The starting design was a 64-residue minibinder that laid two helices against a mostly helical surface of its target, mitochondrial succinate dehydrogenase assembly factor 2-A from Drosophila simulans. All structures and binding effects described here are computed predictions, not experimental findings.

Target sequence: SNMKDSPPPPPPLASTFDDVIVDYEDPDYLPLPEYPVRPNEPLETRKQRLLYQSRKRGMLENDLLLSTFAAKHLQNFSAEQTAQYDQLINGVSNDWDIYYWATEVKPTPKEYDTEIMGLLKEHVKNAERVTRLRQPDLNA

Starting binder sequence: SQAEENEAHRLILIWLLGQYLKVGQAELKAMAERGDSPEAIEKRAREYQEKLERIEAKIEELAQ

Computed backbone of the complex, before any changes:
């Protein structure tokens, strides 16, 4: 046979996106209304806002990363650490960059090379290390 | 290599998924303790379940 017995052409772009984890069908991915940032926001209010924002990312990977990171660390942050976290998760133009920096796929730009990024990188390295130690010899 | 990077990514997501389950359970418990409605709690649980399913699919995809 020839090419006309081949599988049908790939499905339309919209149906291809059904397989994308970070996709437009996730209600949490849609552009959310800005969470208002008030002058002199009290620290505890700021932490509540940042917890909400950590759970509402446009990418599932960042949803997992930032939700788990915030659950572990955010309550104990100083005002300075809270400000650094705020700058990170709200100042980047591309949410994917947070994940790429934290996993060290890309180098972290100087403006985000803070104590918070260090903690985030440790969070990721611990995840990888723990999973590798638990993983059985798959091909033994 | 790309295969090694994909495997590292997969392992990270496996652990993060386990921690994410704990975060979700803690949030749902806190909602119940503060008196949130059963409907709000169920909706949040469904949101977590949907995200778990999507990230499990990503983990499987990275194993390819």
């Amino acid at each position: 046979s020839n090419m006309k017995d081949s599988p049908p052409p790939p499905p339309p772009l919209a149906s291809t996106f059904d397989d994308v984890i970070v996709d437009y069908e996730d209600p949490d991915y849609l552009p959310l209304p800005e969470y208002p940032v008030r002058p002199n926001e009290p620290l505890e209010t700021r932490k509540q806002r940042l917890l909400y924002q950590s759970r509402k990312r446009g990418m599932l990977e960042n949803d997992l990363l930032l939700s788990t990171f915030a659950a572990k660390h955010l309550q104990n942050f100083s005002a300075e650490q809270t400000a650094q976290y705020d700058q990170l998760i709200n100042g980047v133009s591309n949410d994917w960059d947070i994940y790429y920096w934290a996993t060290e796929v890309k180098p972290t730009p100087k403006e985000y090379d803070t104590e918070i990024m260090g903690l985030l990188k440790e969070h990721v390295k611990n995840a990888e290390r723990v999973t590798r130690l638990r993983q059985p010899d798959l091909n033994a | 290599s790309q295969a090694e990077e994909n495997e590292a990514h997969r392992l990270i997501l496996i652990w993060l998924l386990g921690q994410y389950l704990k975060v979700g359970q803690a949030e749902l418990k806190a909602m119940a303790e503060r008196g949130d409605s059963p409907e709000a709690i169920e909706k949040r649980a469904r949101e977590y379940q949907e995200k778990l399913e999507r990230i499990e699919a990503k983990i499987e995809e990275l194993a390819q």

The binder's first helix supplied most of the interface. Its H9 hydrogen-bonded to target Y99, while L11, I12, I14 and W15 met the target stretch from H123 to R132. Further along, L16, Q19, Y20 and V23 covered target L64, L65, S67 and T68, and E27 paired with target R55. The second helix rested against target L60, D63 and L64.

The first candidate was W15F+Y20F+V23E+K51I. W15 had lain against target H123, A127 and V130, Y20 against target L64 and S67, and V23 against target T68, while K51 had touched target L60 and formed a salt bridge with target D63. The result was a large predicted loss. The binder could not be placed reliably, and the damage could not be assigned to any one mutation.

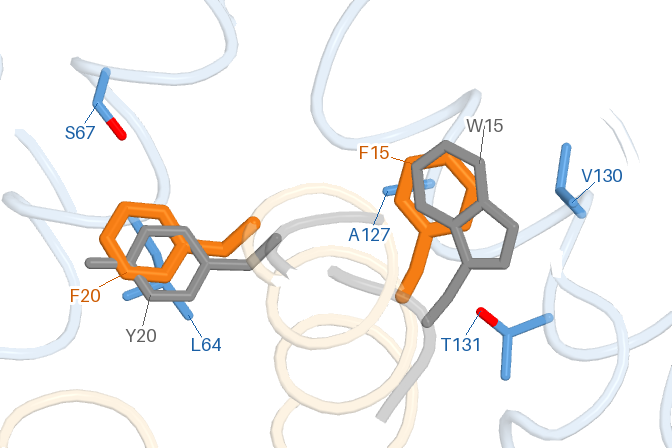
W15F and Y20F near target L64, S67, A127 and V130, with old side chains in gray, new ones in orange and target residues in blue. Throughout, dashed lines are the polar contacts of just the one model drawn; the description keeps to bonds found in a majority of the models.

K51I alone replaced the lysine that sat on target L60 and paired with target D63. This too brought a large predicted loss, with no dependable pose. Isoleucine is shorter and uncharged, so the missing salt bridge was a likely cause.

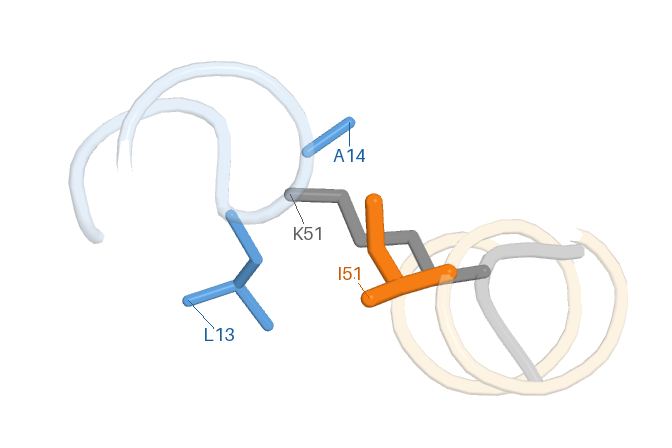
K51I, shown with target L13 and A14.

Y20H put a smaller ring where tyrosine had covered target L64 and S67. A loss was predicted. The histidine kept only L64, and the binder shifted, losing the backbone hydrogen bond between its L11 and target T131. The more polar ring probably covered the leucine less well.

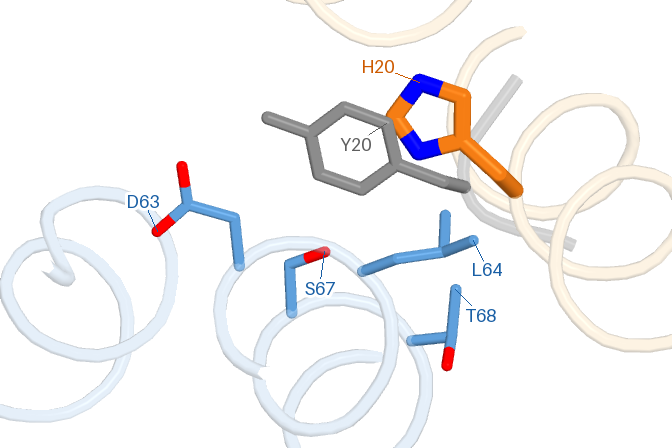
Y20H beside target D63, L64, S67 and T68.

H9R exchanged the histidine that leaned on target Y99 and hydrogen-bonded to it. The predicted loss was large, and no convincing pose emerged. A long, charged arginine may have been a poor substitute for a compact ring that could pack and hydrogen-bond at once.

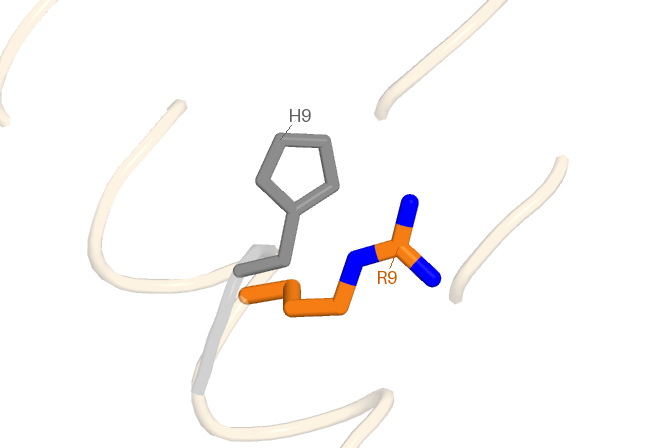
The site of H9R on the binder.

In I12R+L16Y+R44D+Y48D, I12 had contacted target V124 and E128, and L16 target L64 and L65. R44 had sat near the like charges of target R55 and K56, and Y48 had grazed target R55. A large predicted loss followed, without a trustworthy pose. Putting charge and bulk at two hydrophobic contacts was a plausible cause, though neither change was isolated.

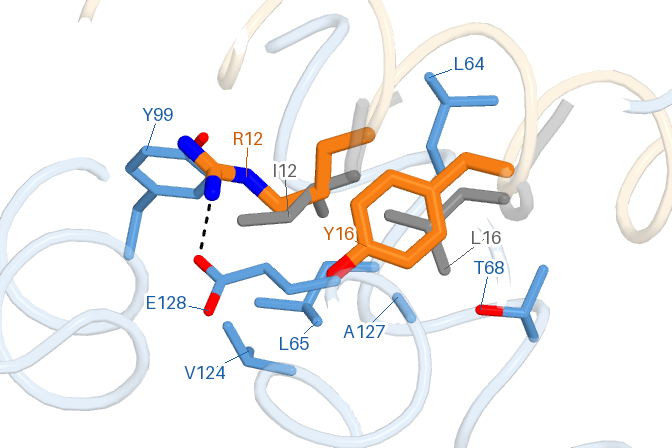
L16Y and I12R among target L64, L65, V124 and E128.

A8R lengthened an alanine that had scarcely reached target E128 and R132. It produced a large predicted gain and became the best design so far. The arginine formed a salt bridge with target E128 and a hydrogen bond to the backbone of target T103, a residue that binder H9 now touched too. Its reach and charge apparently engaged polar partners that alanine had left unused.

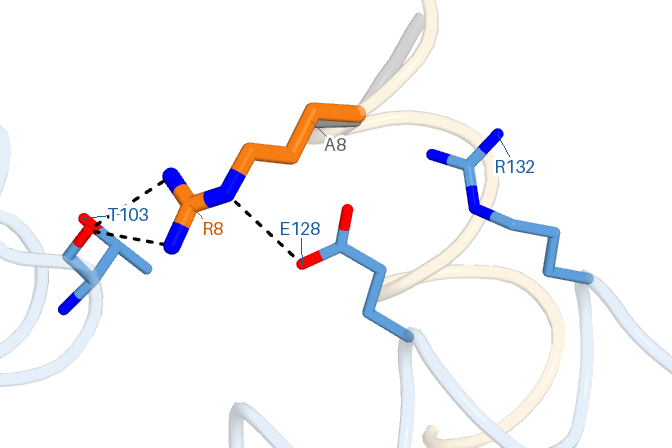
A8R with target T103, E128 and R132.

R8L+W15E+L16M+R54L, built on the A8R design, replaced that arginine along with W15 (on target H123, A127 and V130), L16 (on target L64, L65 and A127) and R54 (on target L60). The combination gave a predicted loss. E15 gained a salt bridge to target R134, M16 added target V124, and L54 stayed on target L60. These contacts probably could not repay the loss of R8's polar bonds and the broad tryptophan ring.

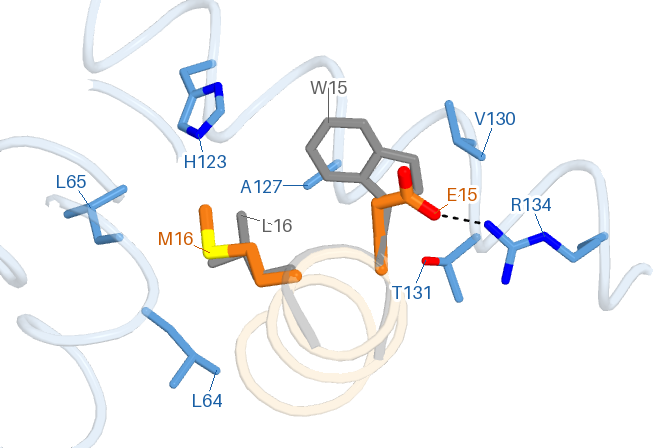
L16M and W15E near target L64, L65, H123, A127, V130 and R134.

L11H altered a leucine that had rested on target T131 and R132, with a backbone hydrogen bond to T131. The outcome was a large predicted loss. Histidine still touched T131 but lacked the bond, and the binder moved, so that its H9 no longer packed against target Y99. The rearrangement in this particular design may have mattered more than the side chain itself.

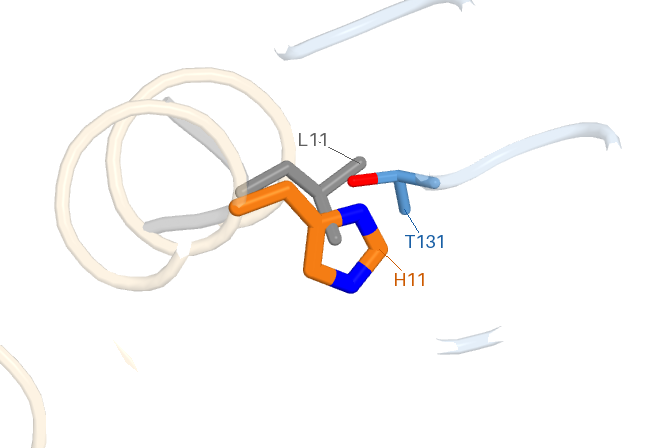
L11H next to target T131.

Q19E placed a charge where glutamine had met target T68. Predicted binding was essentially unchanged, and the mutation was not kept at this step. Glutamate, being similar in shape, made the same contact.

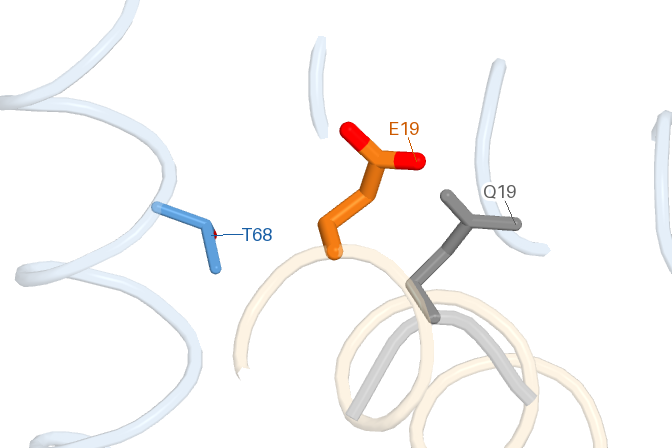
Q19E next to target T68.

E27W swapped the glutamate paired with target R55 for a bulky aromatic residue. A large loss was predicted. Tryptophan hardly reached the arginine, and binder V23 came away from target T68, suggesting that the charge pair had helped secure this end of the helix.

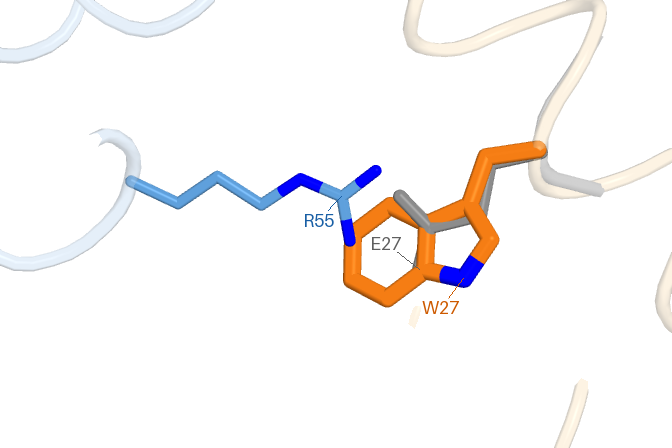
E27W beside target R55.

H9R+L11R+L17A+K58R changed H9 (on target Y99 and T103), L11 (on target T131 and R132), L17 (just brushing target L64) and K58 (paired with target E61). Together they caused a large predicted loss. In the shifted pose, R11 still held target T131 and R58 kept the salt bridge, but R9 made no hydrogen bond to target Y99. Given its earlier result alone, H9R was the leading suspect.

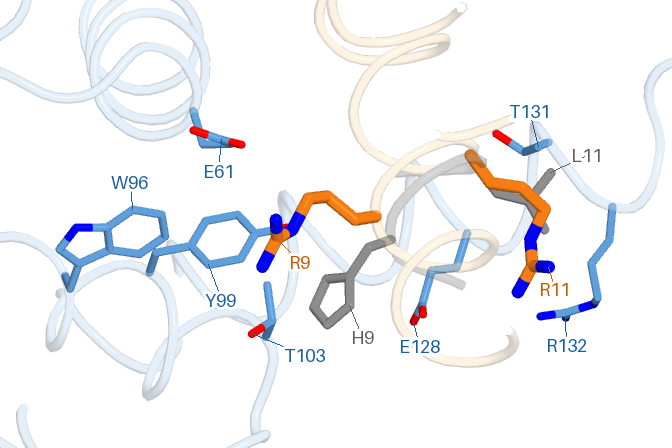
L11R and H9R with target E61, W96, Y99, T131 and R132.

L17A by itself trimmed the leucine at the edge of target L64. It gave a slight predicted gain and joined A8R in the best design so far. Alanine made equally marginal contact, so the contacts did not explain the difference.

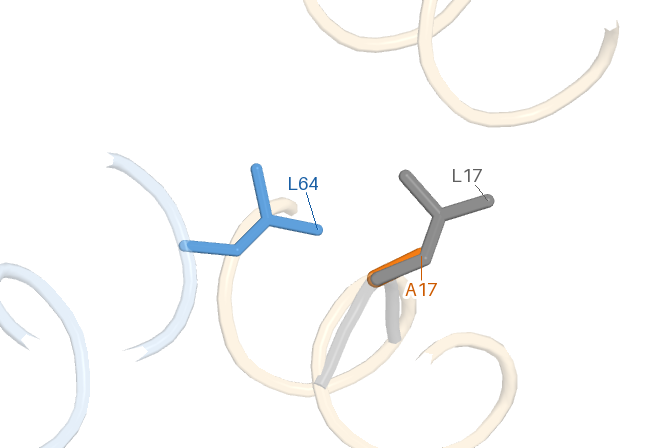
L17A near target L64.

Next came E5Y+Q19E+R44T+I55A. E5 had only skimmed target V105, Q19 had touched target T68, R44 had lain near the positive target K56, and I55 had pressed on target L60 and L64. A gain was predicted, and all four mutations were carried forward. Y5 settled against target V105 and E19 kept target T68, while T44 and A55 made little or no contact. Added aromatic packing and relief of charge repulsion may both have helped, but their shares could not be separated.

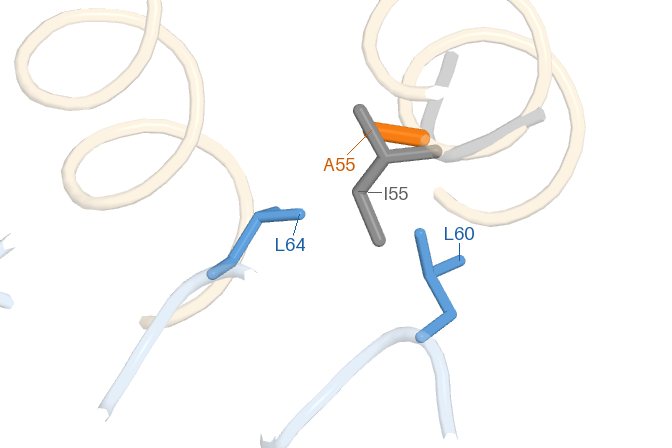
I55A beside target L60 and L64.

On this new background, L11H+P38Y+Q49L+A57Y changed the leucine on target T131 and three second-helix residues with no lasting target contact. The prediction stayed about level. H11 touched target T131 without the backbone hydrogen bond, the pose shifted, and the other three remained unengaged. L11H had been costly earlier, so its effect seemed to depend on the surrounding sequence.

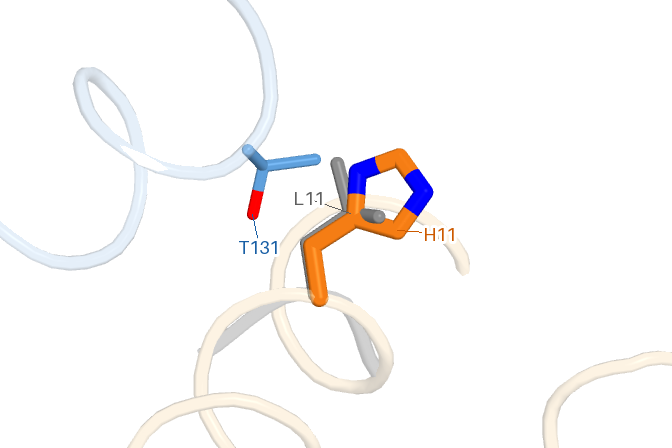
L11H with target T131.

Y5F+I14H+I41V+E60H altered Y5 on target V105, I14 on target T131, and two positions outside the interface. Neither gain nor loss was predicted. As the binder shifted, F5 reached target F17 and V20 as well as V105, while binder H14 and L11 were left without target T131. New packing may have offset what was given up.

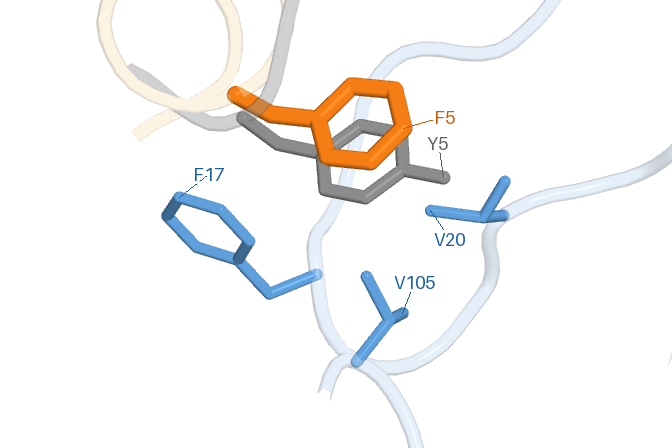
Y5F among target F17, V20 and V105.

G18W added a large ring at a glycine that had no stable contact with the target. Predicted binding hardly moved. The tryptophan found no steady partner either, which probably explained why its bulk mattered so little.

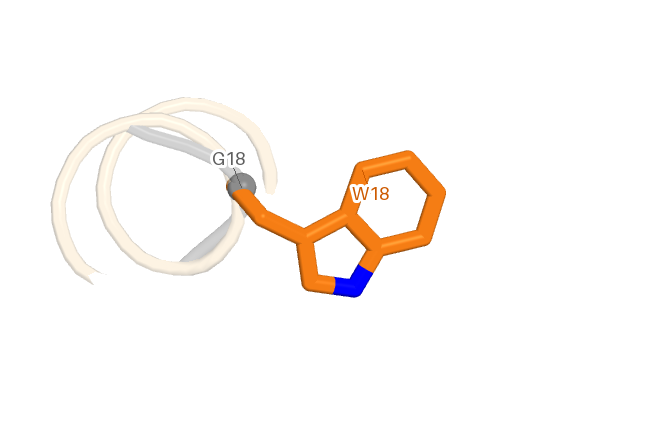
The site of G18W on the binder.

L11Q made the residue on target T131 polar. It came out about even in predicted binding. Glutamine preserved the packing, although the pose moved and both the backbone bond to T131 and binder H9's bond to target Y99 disappeared. Fresh contacts from binder Q2 to target V20 and I21 may have compensated.

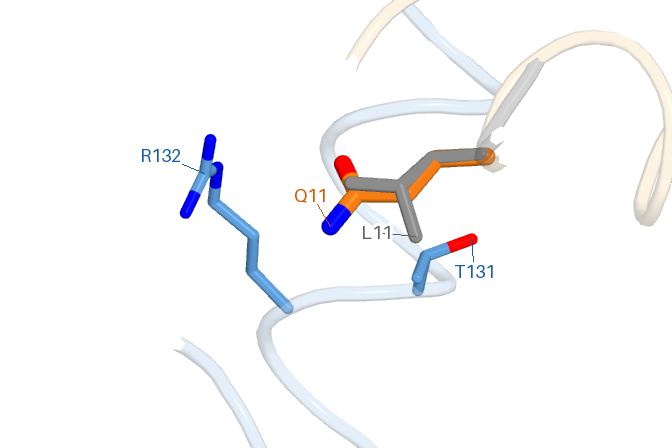
L11Q near target T131 and R132.

In L11E+L21I+R54K+K58R, L11 had held target T131, L21 had no regular partner, R54 had lain on target L60, and K58 had only grazed target L60 and E61. No appreciable change was predicted. E11 formed a salt bridge with target R132 and R58 with target E61, while K54 kept target L60. The shifted binder lost packing at its I12 and I14, perhaps cancelling the benefit of the new charge pairs.

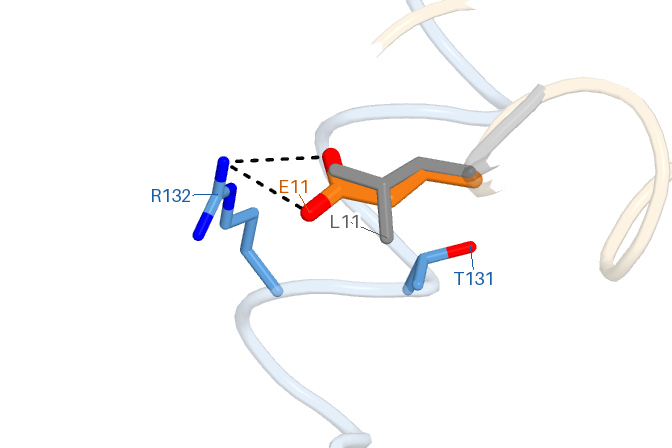
L11E near target T131 and R132.

L21K+E42A+A57R+K58R changed three residues without steady target contacts, plus the lysine at the fringe of target L60 and E61. Predicted binding again remained similar. R58 touched target P9 and L60 and paired with target E61, while the others stayed free. A salt bridge at the rim competes with water, which may be why it added little.

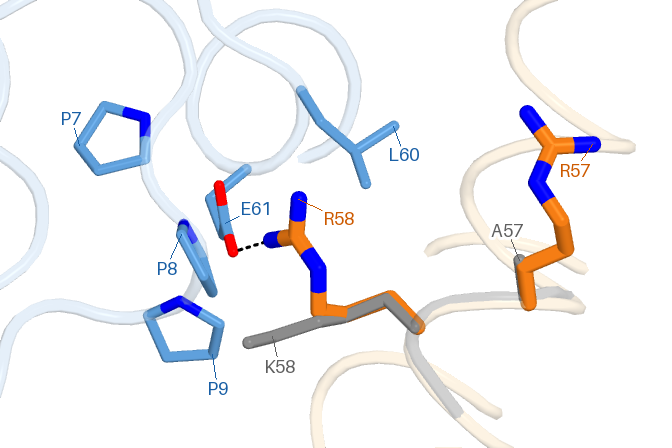
K58R and A57R with target P7, P8, P9, L60 and E61.

The best design overall was E5Y+A8R+L17A+Q19E+R44T+I55A, a large predicted gain over the start, with a confidently modelled interface.

Final binder sequence: SQAEYNERHRLILIWLAGEYLKVGQAELKAMAERGDSPEAIEKTAREYQEKLERAEAKIEELAQ

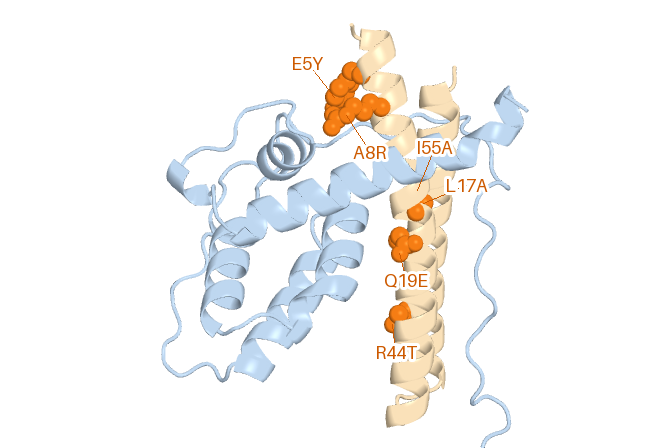
The final complex, with the target in pale blue, the binder in pale orange and side chains that differ from the start as orange spheres.

Against this target, the predictions favored a hydrophobic first-helix face with well-matched polar residues around it. The clearest preferences were for arginine at binder position 8, reaching target E128 and the T103 backbone; histidine at 9, against target Y99; tyrosine at 20, over target L64 and S67; glutamate at 27, opposite target R55; and lysine at 51, opposite target D63. Binder I12, W15, L16 and V23 supplied the nonpolar packing between them, although these were only changed in groups. An aromatic residue at binder position 5, on target V105, and a neutral one at 44, near target K56, belonged to a favorable combination.

The predictions disfavored replacing the salt bridges at binder positions 27 and 51 with hydrophobic residues, putting arginine at 9, or shrinking Y20 to histidine. Position 11 tolerated polar residues in some settings, but the pose moved with every replacement, leaving leucine the more conservative choice. Extra bulk away from the interface and extra salt bridges at its rim brought no clear predicted gain.